A tryptophan on a loop, next to a phenylalanine, is the most distinctive residue of this site on Group-specific protein from Bacillus. Around it lie other aromatic side chains and many acidic ones. The binder is a nanobody of 125 residues.

Target sequence: MKLYFKDIHLGDISNANGDGFWMYGDINFTNNISDFKEFLNKMVDENNPSLDDVNPILLDENNWFVSKNDQLEGIGIPAVYFDSNEIEWRWR

Starting nanobody: EVQLQASGGGFVQPGGSLRLSCAASGYTGGLRGIGWFRQAPGKEREFVSAIIWYPFESTYYADSVKGRFTISRDNSKNTVYLQMNSLRAEDTATYYCAPGLLRGFRLFGKNPDYWGQGTQVTVSS

Predicted structure:
Amino acid sequence: MKLYFKDIHLGDISNANGDGFWMYGDINFTNNISDFKEFLNKMVDENNPSLDDVNPILLDENNWFVSKNDQLEGIGIPAVYFDSNEIEWRWR
Amino acid sequence: EVQLQASGGGFVQPGGSLRLSCAASGYTGGLRGIGWFRQAPGKEREFVSAIIWYPFESTYYADSVKGRFTISRDNSKNTVYLQMNSLRAEDTATYYCAPGLLRGFRLFGKNPDYWGQGTQVTVSS
Repeated sequence: MKLYFKDIHLGDISNANGDGFWMYGDINFTNNISDFKEFLNKMVDENNPSLDDVNPILLDENNWFVSKNDQLEGIGIPAVYFDSNEIEWRWR
Repeated sequence: EVQLQASGGGFVQPGGSLRLSCAASGYTGGLRGIGWFRQAPGKEREFVSAIIWYPFESTYYADSVKGRFTISRDNSKNTVYLQMNSLRAEDTATYYCAPGLLRGFRLFGKNPDYWGQGTQVTVSS
């Protein structure tokens, strides 16, 4: 499986598991991730930081995808953990 | 650490209604949502419904309960409710609420260590 924002490949997902709706796995990032790292760190910050200065296209769930069998499937905004190379998502 | 307590189960006839409650206490930092799961005898636990409140409030339902069940959150943000309408015999199960946590936890994951005591729902004539 591969993580996308729009048509931008952000990482390769392995060891995917879950209940078929709520999913988790390991992720190996592409170089494209650098432009998304600040945003994705905010999404998993337990202090619920302000989103007032975030580019609204990042908050649009319609822009987030995981490829499954070479087909892009919609997801919610993923939870990405850079210190452990883990990802959690739900299907849309 | 967060503690969840599910309540509100009971006996009801088909077509009846019940409202379940999930009360959160203890440390709630990193709590982003609460989900309901159920397990009938001889079956695996299955997802029922969830509410997530960061970054935006979103609600989710299994196909088997869409249109019949409604999940909501108390304005105090300490309690989540599951309103169950048009109950059927196949809704009979023990219902559990589970925390949607960050880091080191699966969102509503397969590990029940964070699930509270269940509440029994029995739908029978």

Every structure and binding effect described here is predicted by computation, and none has been measured. Numbering runs sequentially along each chain, not by an antibody scheme. Each variant is made from the incumbent, the best design so far, and compared with it. Residues belong to the binder unless marked as the target's.

Q: What does Phe56Tyr, in CDR2, do?

A: It ranks about the same and is not kept. Either ring rests against the target's Leu59, and nearby Tyr54 picks up contact with target Leu51. The added hydroxyl seems tolerated but finds no hydrogen-bond partner.

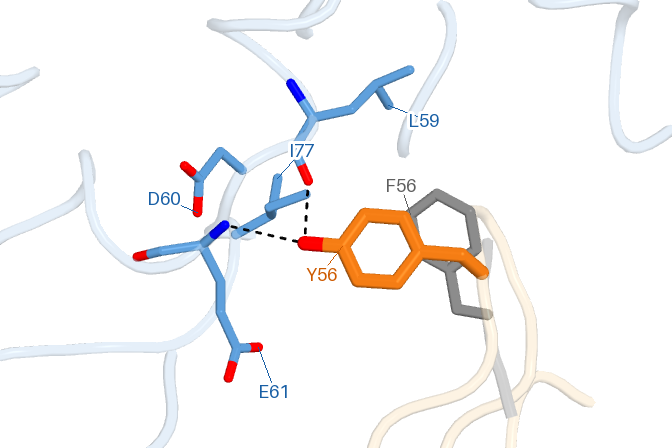
Phe56Tyr, with the old side chain in gray, the new one in orange, and target Leu59, Asp60, Glu61 and Ile77 in blue. The close-ups each come from a single predicted structure, whose polar contacts are dashed; the text follows the consensus of the predictions, so the two can differ.

Q: How does Tyr54Ser in CDR2 fare alongside Leu107Val and Lys110Ser in CDR3?

A: Predicted affinity is far lower. In the incumbent, Tyr54 lies against target Asn48 and hydrogen-bonds to the backbone of target Pro49. Leu107 has no stable contact, and Lys110 only grazes target Asn17 and Tyr24. Losing the ring is a plausible cause, but the variant cannot be placed reliably and no swap is isolated.

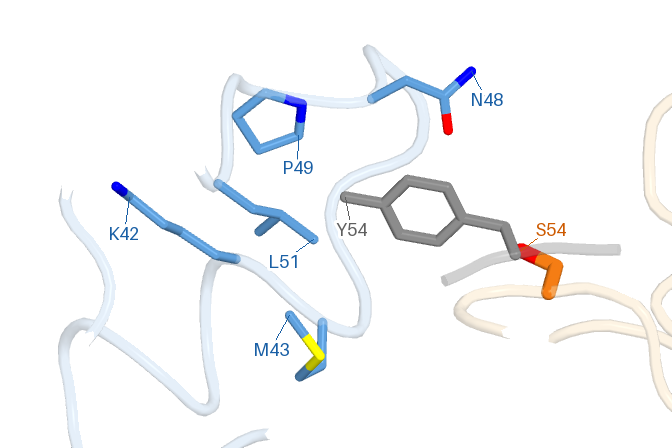
Tyr54Ser, with target Met43, Asn48, Pro49 and Leu51.

Q: And Tyr54Glu, Leu107Pro and Lys110Arg, at the same positions?

A: This variant ranks worse, and its placement is also uncertain. Glutamate brings negative charge toward an acidic target, while proline restricts the CDR3 backbone. Either could contribute.

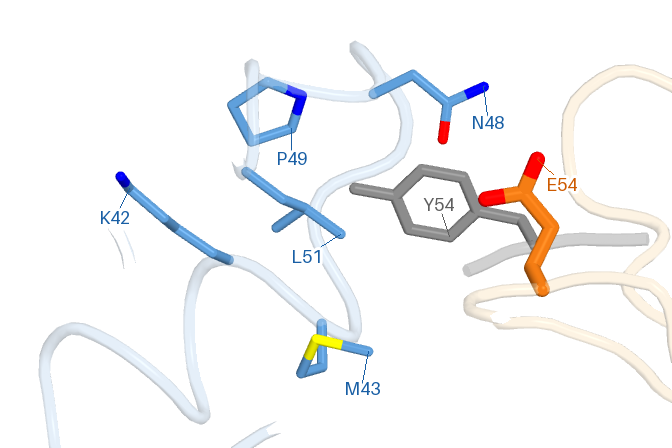
Tyr54Glu, with target Lys42, Met43, Asn48 and Pro49.

Q: What follows from Arg103Ser, in CDR3?

A: A predicted loss. Arg103 lies along the target's Tyr81, hydrogen-bonds to it through its own backbone, and forms a salt bridge with target Asp83. The variant has no dependable structure, but serine presumably lacks both the length to cover the ring and the charge to pair with the acid.

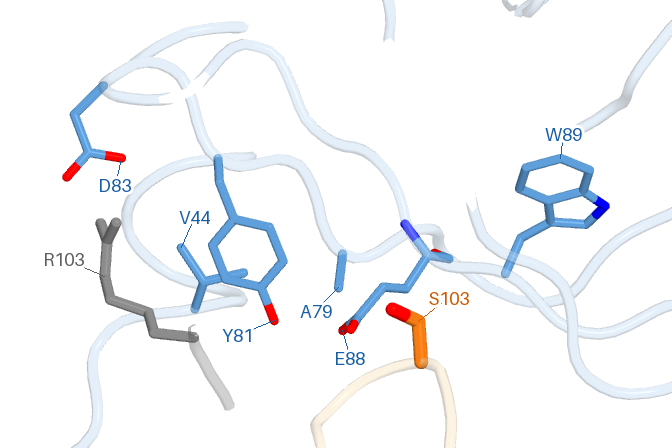
Arg103Ser laid onto the incumbent's pose, near target Tyr81, Asp83 and Glu88.

Q: Does Ile52Val, in CDR2, matter?

A: Predicted affinity is essentially unchanged, so the starting design remains the incumbent. Isoleucine presses on the target's Trp22, which the shorter valine hardly reaches, while Tyr54 gains contact with target Leu51. That bit of packing appears dispensable, or compensated.

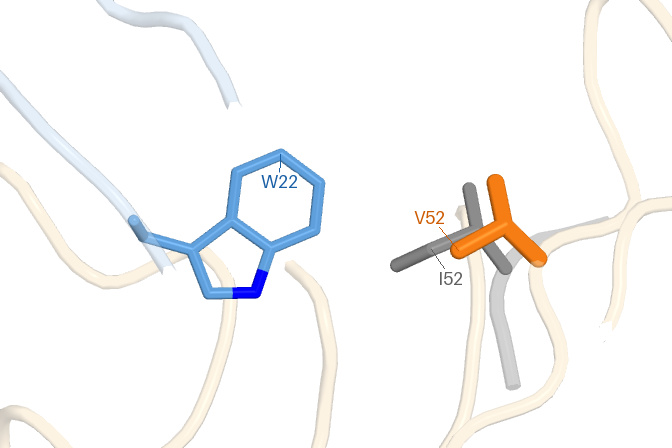
Ile52Val beside target Trp22.

Q: What about Pro55Ala, in the same loop?

A: It is more likely to bind, by the model, and becomes the incumbent. Proline sits against target Met43, whereas alanine meets target Ile77 as the binder shifts. Tyr54 leaves target Asn48 and Pro49 to settle against target Met43 and Pro78, hydrogen-bonding to the latter's backbone. Arg32 gives up its bond to the backbone of target Met43. Removing the rigid proline ring may let the loop seat Tyr54 on a more hydrophobic patch.

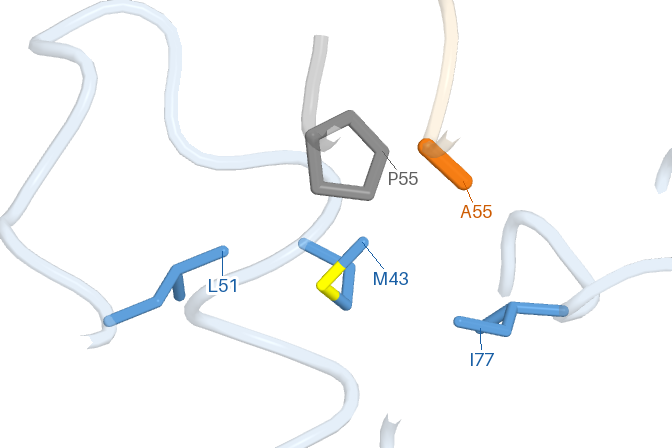
Pro55Ala, with target Met43, Leu51 and Ile77.

Q: How do Ser58Thr in CDR2 and Arg103Ser and Arg106Leu in CDR3 do together?

A: They rank far worse, with no trustworthy arrangement of the complex. In the incumbent, Ser58 hydrogen-bonds to target Arg90, and Arg103 engages target Tyr81, Asp83 and Glu88. Arg106 lies on target Tyr24 and pairs with target Glu86. Arg103Ser, already unfavorable alone, probably contributes, but the shares cannot be separated.

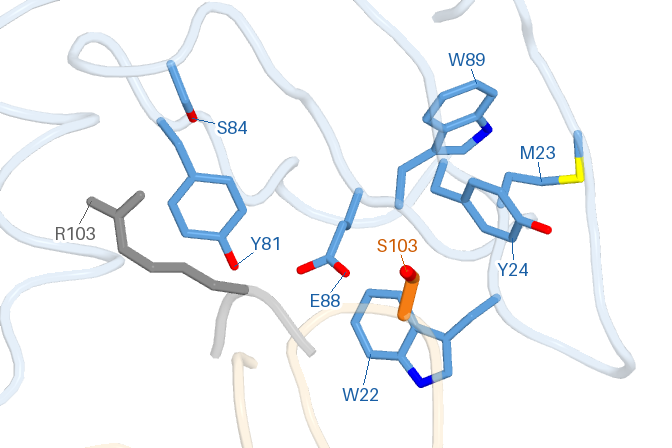
Arg103Ser superimposed on the incumbent's pose, with target Trp22, Tyr24, Tyr81 and Glu88.

Q: With Ala55 in place, what does Phe56Tyr do?

A: It is again computed to be neutral, and is left out. In the shifted complex, Phe56 touches target Glu61 and Arg90. Tyrosine keeps the contact with that glutamate and a backbone hydrogen bond to that arginine, though it no longer packs against the arginine. Either ring seems to serve.

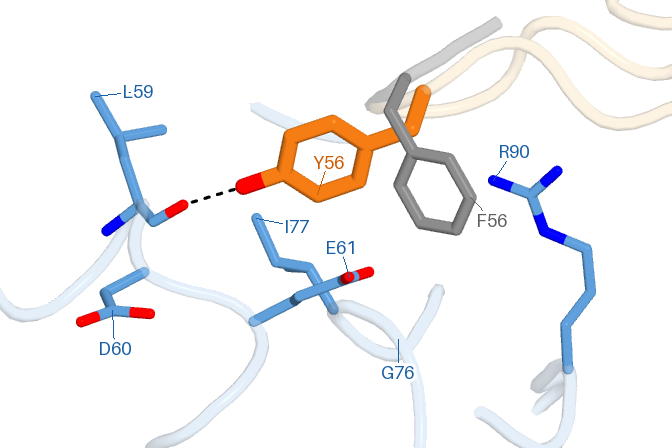
Phe56Tyr, with target Glu61, Ile77 and Arg90.

Q: What is the effect of Arg106Leu alone?

A: The ranking hardly moves, and the incumbent stays. Leucine gives up the salt bridge to target Glu86 but spreads over target Trp22, Met23 and Tyr24. Arg103 takes over the bridge and bonds to target Ser84, while the Gly104 backbone bonds to target Glu88 and Phe105 stops packing there. These exchanges may cancel out, which suggests that this swap alone does not explain the earlier triple's large predicted loss.

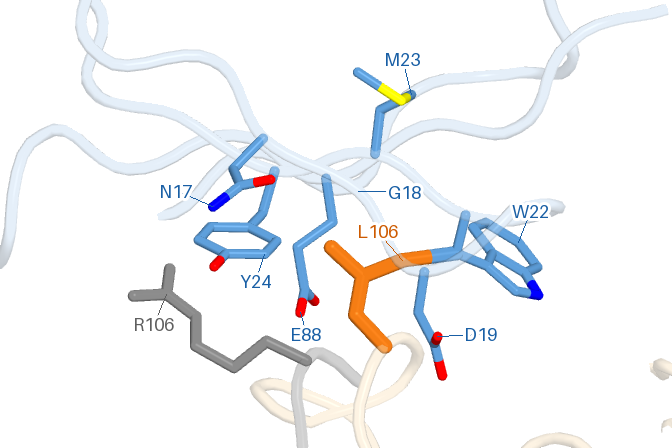
Arg106Leu, with target Trp22, Met23, Tyr24 and Glu88.

Q: What comes of adding a methyl group to CDR1 with Gly33Ala?

A: A predicted gain, and the swap is carried forward. Neither residue makes lasting contact with the target, and Arg106 loses its salt bridge to target Glu86, so the contacts do not explain the result. Alanine may steady the loop by limiting backbone freedom.

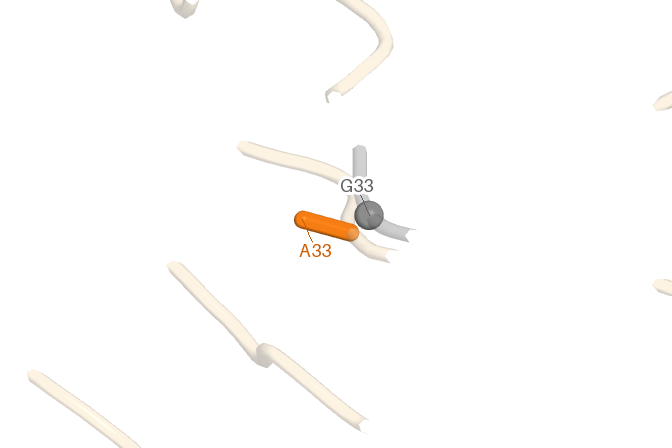
Gly33Ala, with no target residue close enough to draw.

Q: How does Phe56Tyr fare when joined by Phe105Leu and Asp113Gly in CDR3?

A: The variant ranks better, and all three swaps enter the incumbent. Tyr56 touches target Glu61 as phenylalanine does. Leu105 preserves the packing against target Trp22 and Glu88 and the backbone hydrogen bond to that glutamate. Position 113 has no steady contact either way. Arg106 gains a salt bridge with target Glu88. Leucine may fit more easily, and shedding an acid may suit this acidic target, but no single swap can take the credit.

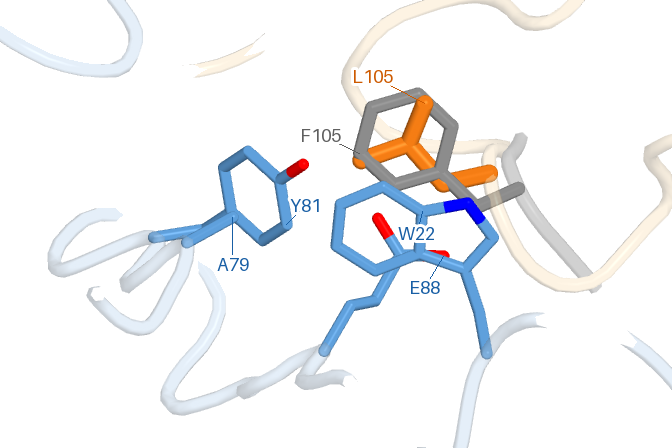
Phe105Leu, with target Trp22, Ala79, Tyr81 and Glu88.

Q: What happens with Leu105Met?

A: Predicted affinity is lower. Methionine still touches target Trp22 and keeps the backbone bond to target Glu88, but no longer packs against the glutamate. Branched leucine probably fills this space better than a flexible, unbranched chain.

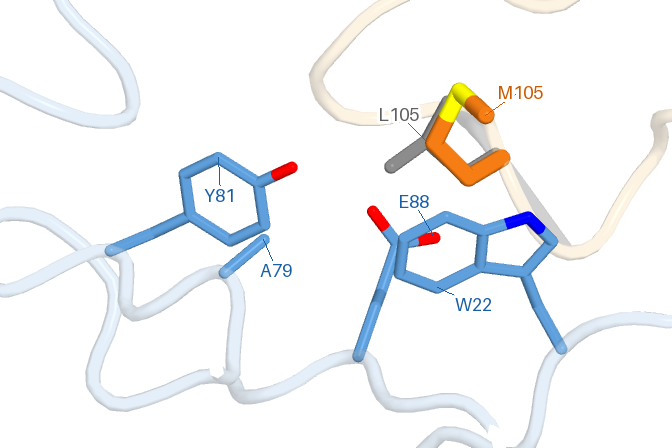
Leu105Met among target Trp22, Ala79, Tyr81 and Glu88.

Q: What does Tyr54Glu do by itself?

A: It is computed to be strongly unfavorable. Tyr54 now nestles among target Trp22, Met43, Pro78 and Ala79, hydrogen-bonding to the backbone of the last two. Glutamate merely brushes target Met43 and Ile77. The binder shifts: Ala55 leaves target Ile77, Tyr56 leaves target Glu61, and Ile52 trades target Phe21 for Trp22. A charged group appears poorly suited to this largely nonpolar patch.

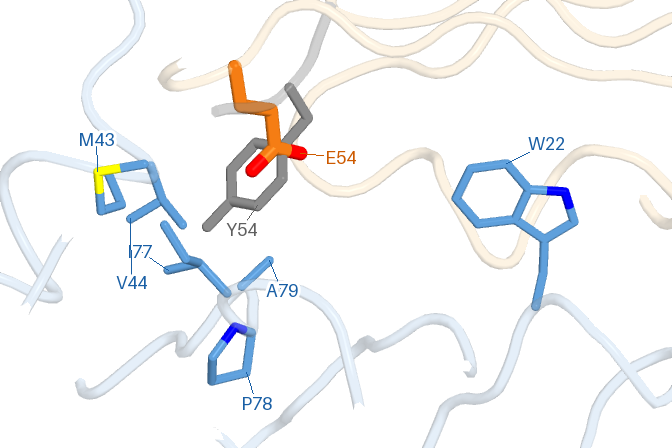
Tyr54Glu, with target Trp22, Met43, Ile77, Pro78 and Ala79.

Q: How does Tyr27Trp in CDR1 combine with Arg103Leu and Phe108Leu in CDR3?

A: The result is a large predicted loss, with no settled binding position. In the incumbent, Tyr27 touches and hydrogen-bonds to target Glu46, Arg103 holds target Tyr81 and Asp83, and Phe108 meets target Phe21. Leucine cannot replace the salt bridge of Arg103, which fits the serine result, although the two aromatic swaps may also cost something.

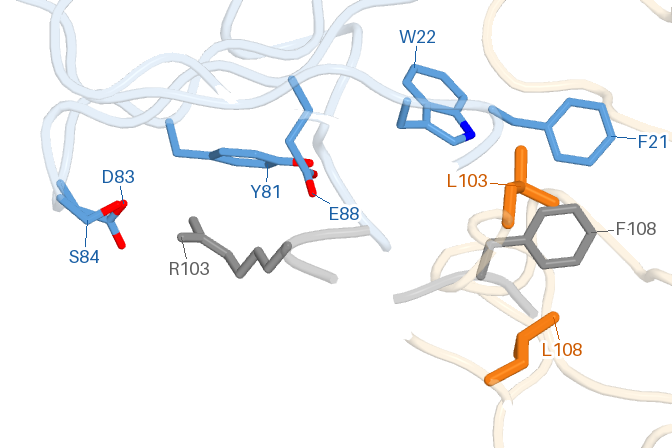
Arg103Leu and Phe108Leu laid onto the incumbent's pose, with target Phe21, Trp22, Tyr81 and Asp83.

Q: What about Arg32Ser, in CDR1?

A: By the model, it is far less likely to bind. Arg32 hydrogen-bonds to the target's Asn48 and to the backbone of its Asp45, while serine holds on to nothing. Tyr27 also loses its packing against target Glu46, and a regained bridge from Arg106 to target Glu86 does not compensate. The long hydrogen-bond donor seems to tie CDR1 to this target loop.

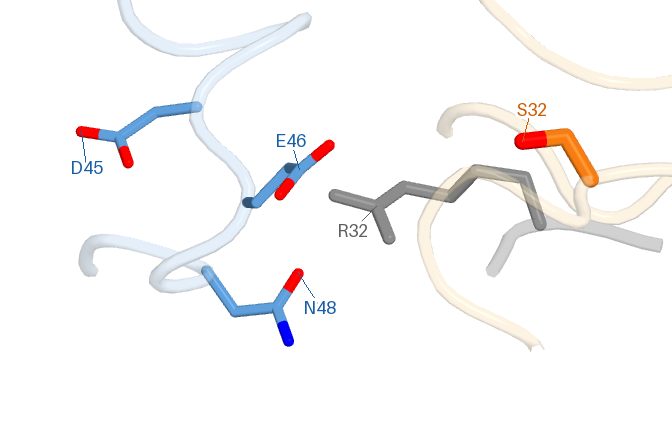
Arg32Ser, with target Asp45, Glu46 and Asn48.

Q: What is the outcome of Leu105Pro?

A: It ranks far worse, and the model cannot position it with confidence. Leu105 contacts target Trp22 and bonds through its backbone to target Glu88. Proline has no backbone NH and constrains the loop, so it may disrupt both that bond and the packing.

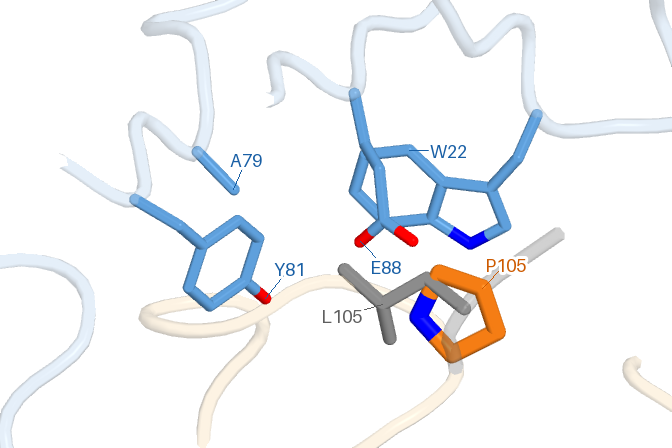
Leu105Pro, with target Trp22, Ala79, Tyr81 and Glu88.

Q: What do Gly30Asn, Tyr56Glu and Phe108Tyr, one in each CDR, do?

A: Predicted affinity falls sharply, and the variant's contacts are uncertain. In the incumbent, Gly30 skims target Glu46, Tyr56 leans on target Glu61, and Phe108 meets target Phe21. Placing glutamate beside glutamate suggests repulsion, but the other swaps cannot be cleared.

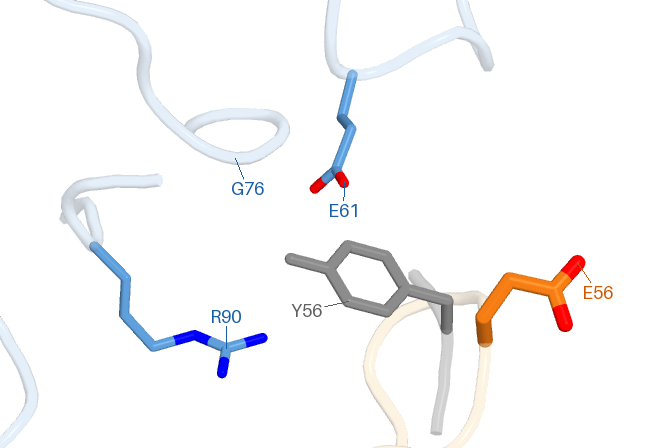
Tyr56Glu superimposed on the incumbent's pose, with target Glu61, Gly76 and Arg90.

Q: How does Arg32Gly compare with the incumbent?

A: It is computed to be far less favorable, and yields no reliable complex. Glycine has no side chain to reach target Asp45 and Asn48. Together with the serine result, this suggests that the arginine's hydrogen bonds matter.

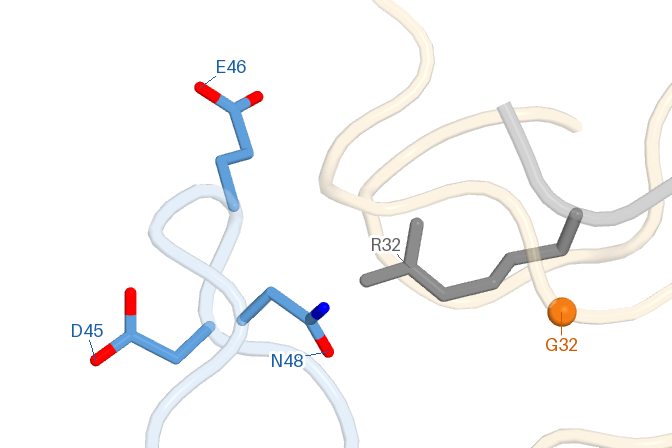
Arg32Gly near target Asp45, Glu46 and Asn48.

Q: What does removing a hydroxyl with Tyr54Phe do?

A: The variant ranks about level, so tyrosine stays. Phenylalanine loses the hydrogen bonds to the target backbone and the contact with target Trp22, but lies against target Met43, Val44, Ile77, Pro78 and Ala79. Ile52 picks up target Trp22, and Ala55 loses target Ile77. Set beside the glutamate result, this implies that the ring matters more than its hydroxyl.

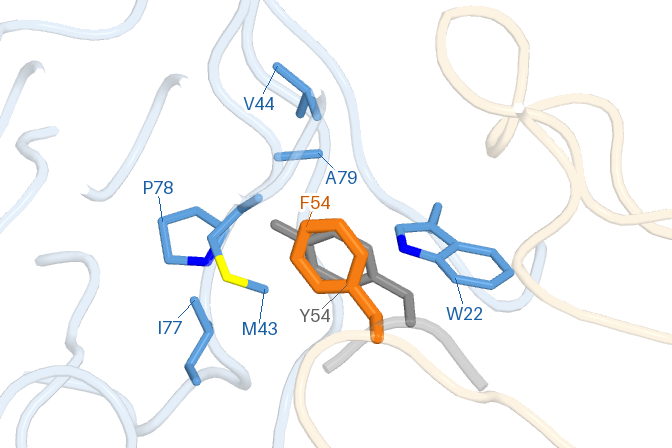
Tyr54Phe, with target Met43, Val44, Ile77, Pro78 and Ala79.

The best design carries Gly33Ala, Pro55Ala, Phe56Tyr, Phe105Leu and Asp113Gly. It ranks far better than the start, and its interface is predicted with confidence.

Final nanobody: EVQLQASGGGFVQPGGSLRLSCAASGYTGGLRAIGWFRQAPGKEREFVSAIIWYAYESTYYADSVKGRFTISRDNSKNTVYLQMNSLRAEDTATYYCAPGLLRGLRLFGKNPGYWGQGTQVTVSS

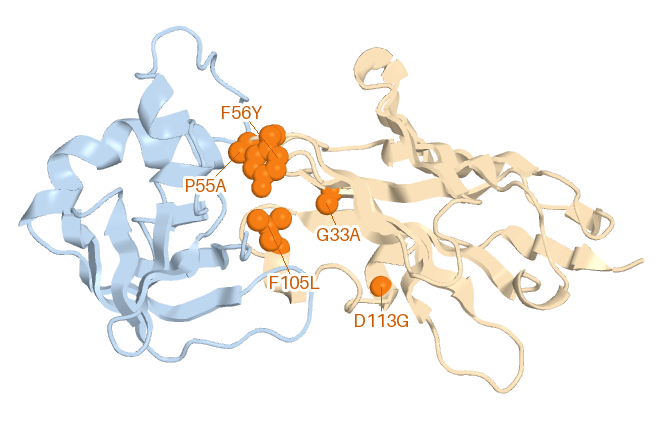
The whole final complex, with the target in pale blue, the binder in pale orange, and side chains that differ from the start as orange spheres.

Against this target, the predictions favor nonpolar packing around its Trp22, supported by long, basic side chains. Binder position 54 does well with an aromatic ring against target Met43, Pro78 and Ala79, and position 105 with leucine against target Trp22 and a backbone free to bond to target Glu88. Arginine is favored at 32, reaching target Asp45 and Asn48, and at 103, spanning target Tyr81 and Asp83. Phe47, Ile52, Tyr60 and Phe108 surround the target's Phe21, though their individual importance is less well tested.

Alanine is preferred to proline at 55 and to glycine at 33. There is room for either phenylalanine or tyrosine at 54 and 56 and, in the designs where they are tried alone, for valine at 52 and leucine at 106. The predictions argue against shortening Arg32 or Arg103, putting an acid at 54 or possibly 56, and placing methionine or proline at 105.